Scientist: Our target is ribosomal-protein-alanine N-acetyltransferase from Eubacteriales, possibly just one domain of it. The site comprises a helix and a neighbouring cysteine-bearing loop.

The target sequence is: MRRYTMKERRETETIFCNGCGKEIKIKDGVIREGLISVEKRWGYFSNKDNEVHRFDLCEECYDRMVSQFVIPVEKENEV

The starting antibody Fv is: VH: QVQLVQSGAEVKKPGASVKVSCKASGYTLTKYVIHWVRQAPGQGLEWMGEILPLNGKINYNEKFKSRVTMTRDTSTSTVYMELSSLRSEDTAVYYCAREEFMIGLVLWGQGTTVTVSS VL: DIQMTQSPSSLSASVGDRVTITCRASQGIFKLLAWYQQKPGKAPKLLIYSADSLQTGVPSRFSGSGSGTDFTFTISSLQPEDIATYYCQQSKYFRVTFGQGTKLEIK

Colleague: All structures and binding changes here are computed, not measured in the lab. Numbering runs sequentially along each chain, with no antibody scheme. Binder residues are called heavy or light, and the rest are the target's.

Scientist: The first candidate changes heavy Phe101 to Ile and light Phe94 to Gly. The heavy ring contacts target Cys61, Arg64 and Met65; the light ring contacts Cys20, Cys58, Glu60, Cys61 and Arg64. Is the binder improved?

Colleague: It appears not; predicted binding worsens sharply, and no reliable pose emerges. Losing both rings probably strips away central packing. The start remains the working design.

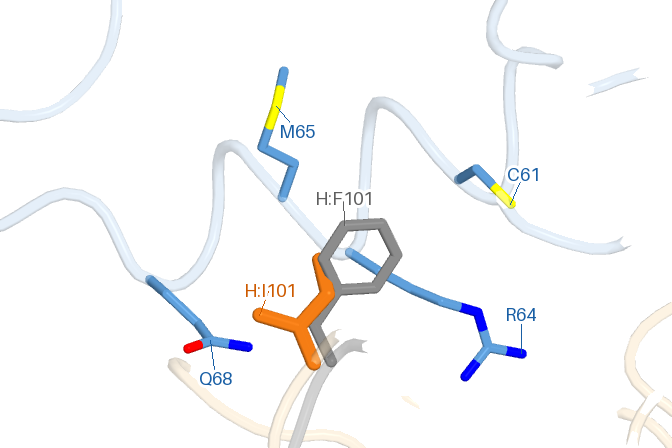
Heavy Phe101 to Ile, with the old side chain gray, the new one orange, and target Cys61, Arg64, Met65 and Gln68 blue. Throughout, dashed lines are the polar contacts of just the one model drawn; the description keeps to bonds found in a majority of the models.

Scientist: Heavy Thr30 grazes target Ser67, and heavy Leu54 rests against it. How do heavy Thr30 to Tyr and Leu54 to Met alter recognition?

Colleague: Predicted recognition is essentially unchanged, so neither is kept. Each new side chain meets Ser67 much as the old one does, apparently adding little.

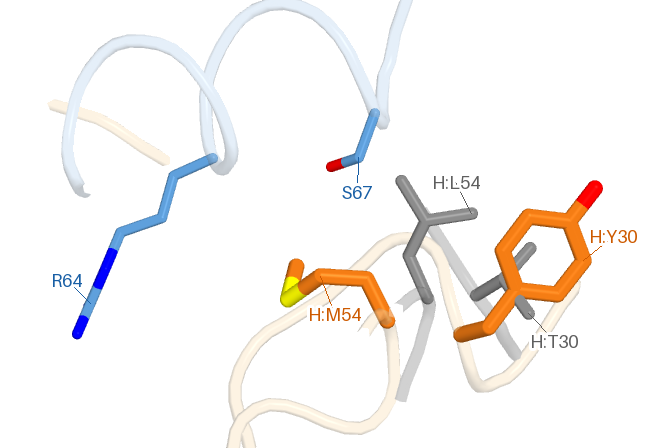
Heavy Leu54 to Met and Thr30 to Tyr, with target Arg64 and Ser67.

Scientist: Take light Tyr93 to Val and Phe94 to His. Light Tyr93 touches target Gly21 and Lys22 and hydrogen-bonds to the backbones of Cys20 and Glu23, while light Phe94 spans loop and helix. Is this an upgrade?

Colleague: Yes, a predicted upgrade, and both edits enter the working design. Light Val93 keeps only the Cys20 backbone bond and Lys22 contact. Light His94 loses Cys58 but hydrogen-bonds to Arg64. A polar ring may suit this charged patch, though either edit could be responsible.

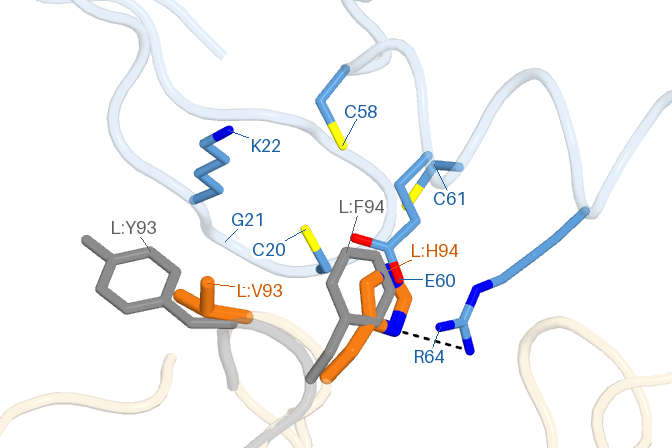
Light Phe94 to His and Tyr93 to Val, with target Cys20, Lys22, Glu60 and Arg64.

Scientist: Suppose someone changes heavy Thr30 to Leu, beside target Ser67, and heavy Phe101 to Leu, where the ring lies against Arg64 and Met65. Would that be an upgrade?

Colleague: No, more of a wash in the predictions, and neither stays. Heavy Leu30 makes no lasting contact. Heavy Leu101 touches Arg64, Met65 and Gln68, so its hydrophobic bulk may substitute for the ring here.

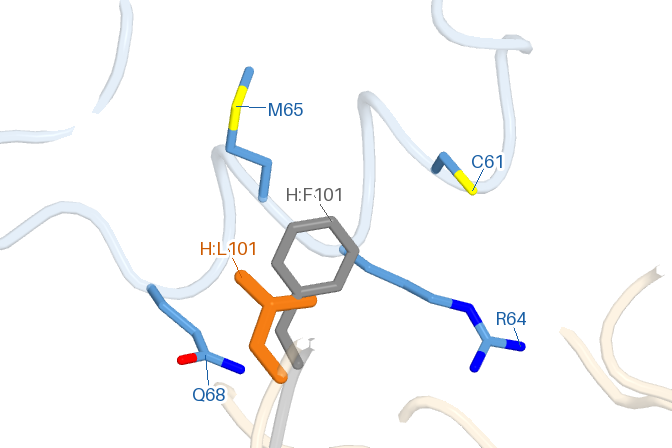
Heavy Phe101 to Leu, with target Cys61, Arg64, Met65 and Gln68.

Scientist: Heavy Leu54 contacts target Ser67, and heavy Met102 contacts Gly19. Would binding be better or worse after heavy Leu54 to Phe and Met102 to Leu?

Colleague: Better, as modelled, and both carry forward. Heavy Phe54 covers Asp63, Arg64 and Ser67, while heavy Leu102 stays on Gly19. Broader helix coverage may outweigh losses nearby, including heavy Asn55's hydrogen bond to Asp63, but neither edit is tested alone.

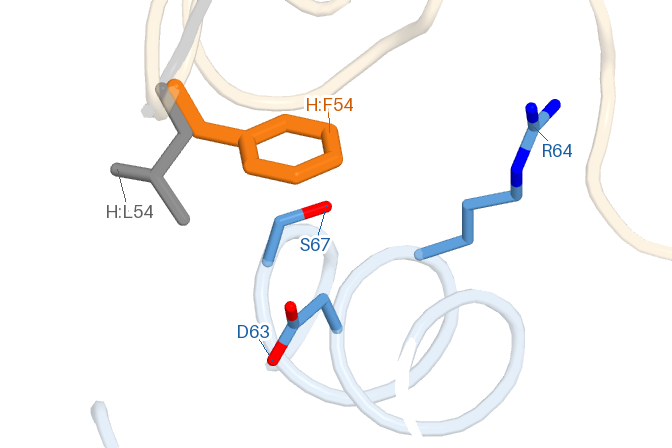
Heavy Leu54 to Phe, with target Asp63, Arg64 and Ser67.

Scientist: Heavy Phe101 sits on target Cys61, Arg64 and Met65, and light Val93 meets Cys20 and Lys22. Is the binder improved by heavy Phe101 to Met and light Val93 to Phe?

Colleague: It appears not; predicted binding is far worse, so both are dropped. Those contacts persist, and light Phe93 adds Gly21, so the contacts don't explain the decline.

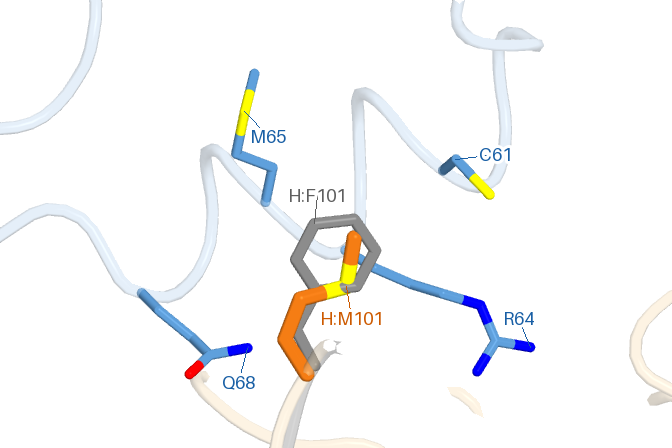
Heavy Phe101 to Met, with target Cys61, Arg64, Met65 and Gln68.

Scientist: Heavy Glu50 forms a salt bridge with target Arg64 but lies near the like-charged Glu60, which heavy Leu52 touches. How do heavy Glu50 to Tyr and Leu52 to Phe alter recognition?

Colleague: Predicted recognition improves, and both join the working design. Heavy Tyr50 hydrogen-bonds to Glu60, and heavy Phe52 lies across Asp63, Arg64 and Ser67. Heavy Phe54 trades Arg64 for Val66, and heavy Asn55 regains Asp63. Less repulsion and broader packing together may repay the lost salt bridge.

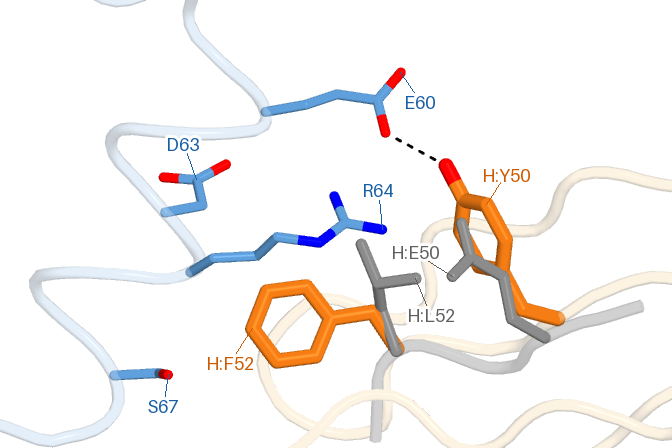
Heavy Leu52 to Phe and Glu50 to Tyr, with target Glu60, Asp63, Arg64 and Ser67.

Scientist: Heavy Thr30 still skims target Ser67, and heavy Leu102 rests on Gly19. Are heavy Thr30 to Asn and Leu102 to Ile an upgrade?

Colleague: No, more of a predicted sidegrade, and neither is kept. Heavy Asn30 has no stable contact and heavy Ile102 only brushes Gly19, suggesting these contacts contribute little.

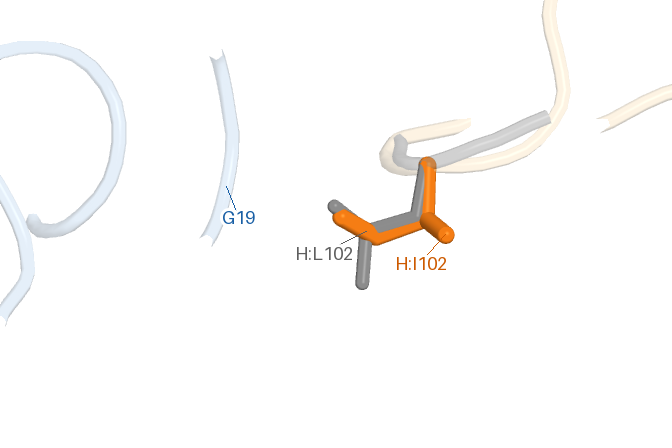
Heavy Leu102 to Ile, with target Gly19.

Scientist: Suppose we change heavy Phe54 to Glu, where it touches target Asp63, Val66 and Ser67, and light Val93 to Glu, at Cys20 and Lys22. Would that upgrade binding?

Colleague: No, it computes as a wash, so the working design stands. Light Glu93 keeps both contacts, probably because a backbone bond accommodates varied side chains. Heavy Glu54 only grazes the target, and heavy Asn55 loses its Asp63 bond. The contacts don't explain why that costs so little.

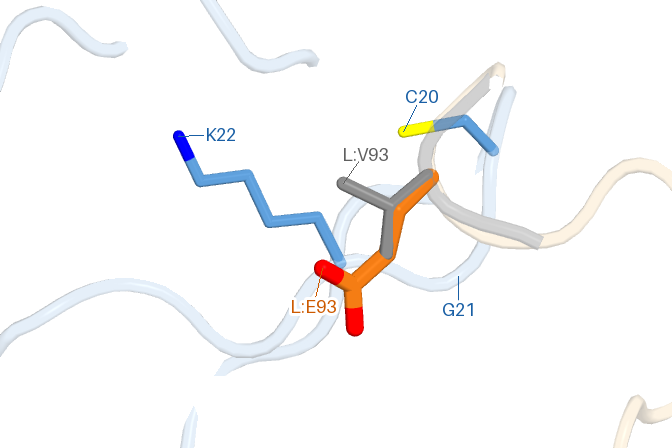
Light Val93 to Glu, with target Cys20, Gly21 and Lys22.

Scientist: Light Phe30 contacts target Met1, Phe16 and Gly21, and light Lys92 also meets Gly21. Would binding be better or worse after light Phe30 to Tyr and Lys92 to Phe?

Colleague: Neither; it is expected to be similar, and the candidate is set aside. Both new rings touch only Gly21, so Met1 and Phe16 may be peripheral.

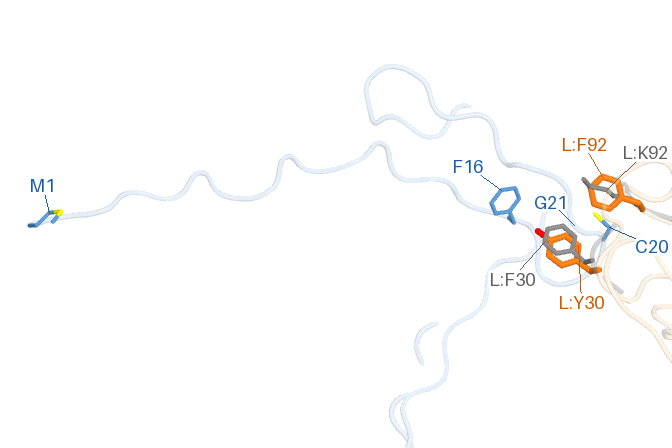
Light Phe30 to Tyr and Lys92 to Phe, with target Met1, Phe16, Cys20 and Gly21.

Scientist: Heavy Tyr50 hydrogen-bonds to target Glu60, and light Leu32 sits against Cys20. Is the binder improved by heavy Tyr50 to His and light Leu32 to Tyr?

Colleague: It appears not; predicted binding worsens greatly, with no dependable pose, and neither stays. The histidine may fall short of Glu60, or the bulkier tyrosine may crowd the target loop.

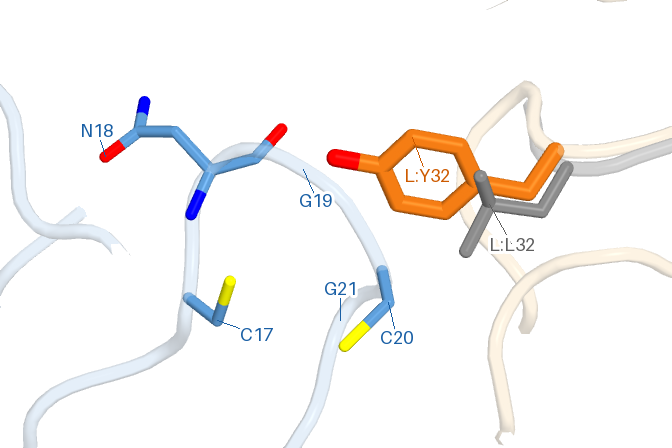
Light Leu32 to Tyr, laid onto the working design's pose, with target Cys17 through Gly21.

Scientist: Heavy Phe54 covers target Asp63, Val66 and Ser67, and heavy Phe101 covers Cys61, Arg64 and Met65. How do heavy Phe54 to Gly and Phe101 to Leu alter recognition?

Colleague: Modelled recognition becomes far worse, so both are discarded. Heavy Gly54 loses steady contact and heavy Leu101 loses Cys61, although heavy Tyr50 and light His94 gain hydrogen bonds to Arg64. Each ring is replaceable in an earlier candidate, so glycine's flexibility or the combined loss of packing may be responsible.

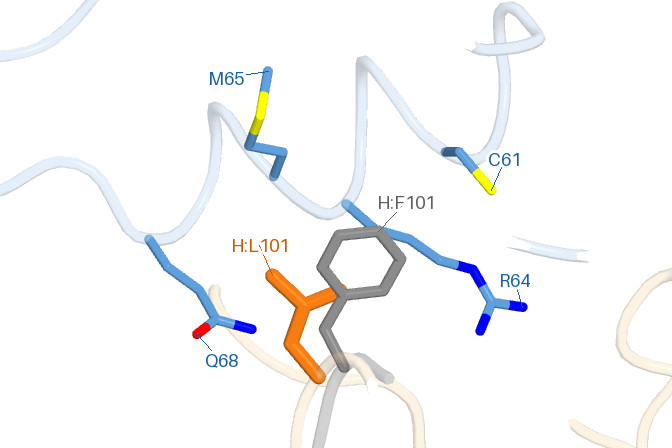
Heavy Phe101 to Leu, with target Cys61, Arg64, Met65 and Gln68.

Scientist: With heavy Phe101 on that same helix patch and heavy Leu102 on target Gly19, are heavy Phe101 to Pro and Leu102 to Pro an upgrade?

Colleague: No, a large predicted downgrade without a credible pose, and neither is adopted. Consecutive prolines restrict the backbone and probably distort this binding loop.

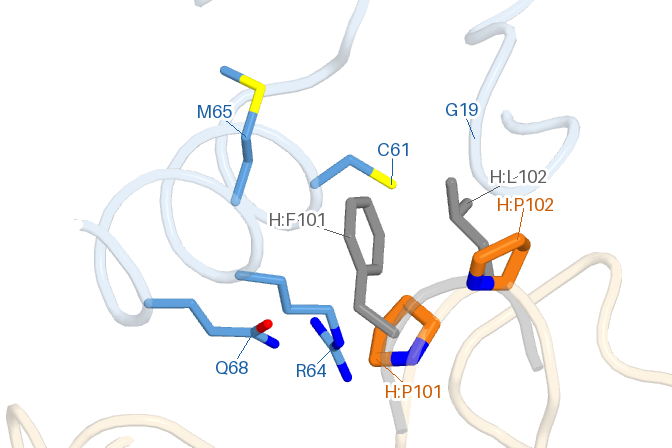
Heavy Phe101 to Pro and Leu102 to Pro, laid onto the working design's pose, with target Gly19, Cys61, Arg64 and Met65.

Scientist: Heavy Phe52 touches target Asp63, Arg64 and Ser67; light His94 touches Cys20, Glu60, Cys61 and Arg64. Suppose we change heavy Phe52 to Arg and light His94 to Gln. Would that be an upgrade?

Colleague: No, a steep computed downgrade, so the working design stays. The binder cannot be placed reliably. Two rings around Arg64 disappear, and the new positive charge may repel it.

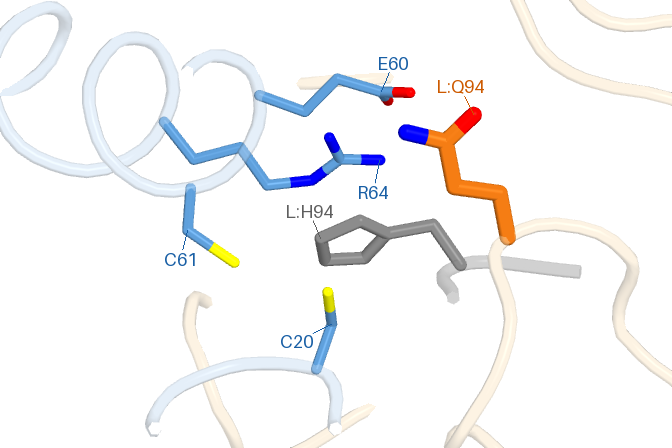
Light His94 to Gln, laid onto the working design's pose, with target Cys20, Glu60, Cys61 and Arg64.

Scientist: Heavy Lys31 hydrogen-bonds to target Ser67 and the Phe69 backbone, while light Val93 meets Cys20 and Lys22. Would binding be better or worse after heavy Lys31 to Tyr and light Val93 to Met?

Colleague: Neither; predicted binding is similar, and the edits aren't kept. The Phe69 bond goes, but the Lys22 contact and the bonds to Ser67 and Cys20 survive. Those bonds use the binder's backbone, which may explain the tolerance.

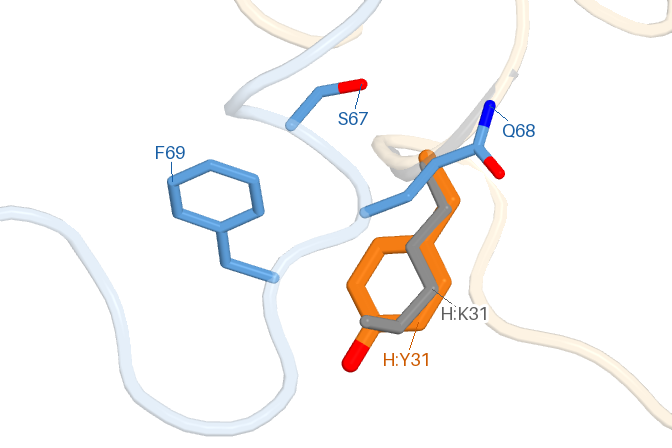
Heavy Lys31 to Tyr, with target Ser67, Gln68 and Phe69.

Scientist: Which design comes out best overall?

Colleague: The one combining heavy Glu50 to Tyr, Leu52 to Phe, Leu54 to Phe and Met102 to Leu with light Tyr93 to Val and Phe94 to His. Its predicted binding is far better than the start's, and its interface is confidently modelled.

Its sequence is: VH: QVQLVQSGAEVKKPGASVKVSCKASGYTLTKYVIHWVRQAPGQGLEWMGYIFPFNGKINYNEKFKSRVTMTRDTSTSTVYMELSSLRSEDTAVYYCAREEFLIGLVLWGQGTTVTVSS VL: DIQMTQSPSSLSASVGDRVTITCRASQGIFKLLAWYQQKPGKAPKLLIYSADSLQTGVPSRFSGSGSGTDFTFTISSLQPEDIATYYCQQSKVHRVTFGQGTKLEIK

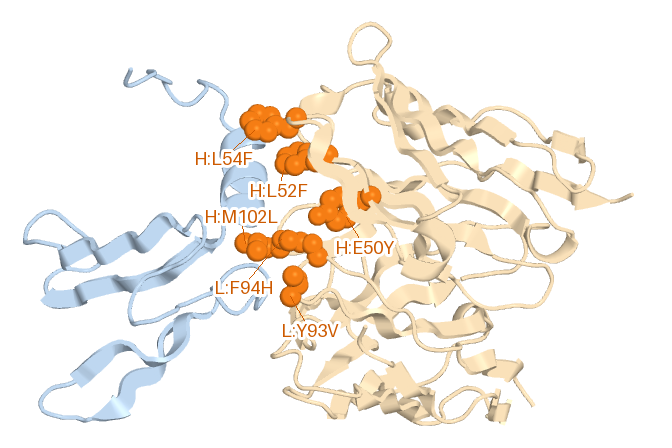
The whole final complex, with the target pale blue, the binder pale orange, and side chains differing from the start as orange spheres.

Scientist: So what does this target want from a binder?

Colleague: The predictions favor rings around target Arg64: phenylalanine at heavy 52 and 101 and histidine at light 94, alongside a salt bridge from heavy Glu99. They also favor a neutral hydrogen-bond donor, heavy Tyr50, facing Glu60. Heavy Phe54 extends the helix coverage, though glutamate is tolerated there. At the target loop, light Leu32 and the backbone of light 93 hold Cys20, while heavy 30 and 31 and light 30 and 92 appear permissive.

Because the edits come in pairs, individual blame is uncertain. Still, the predictions argue against removing two helix-facing rings at once, putting prolines at heavy 101 and 102, pairing heavy Met101 with light Phe93, or shortening heavy 50 while enlarging light 32.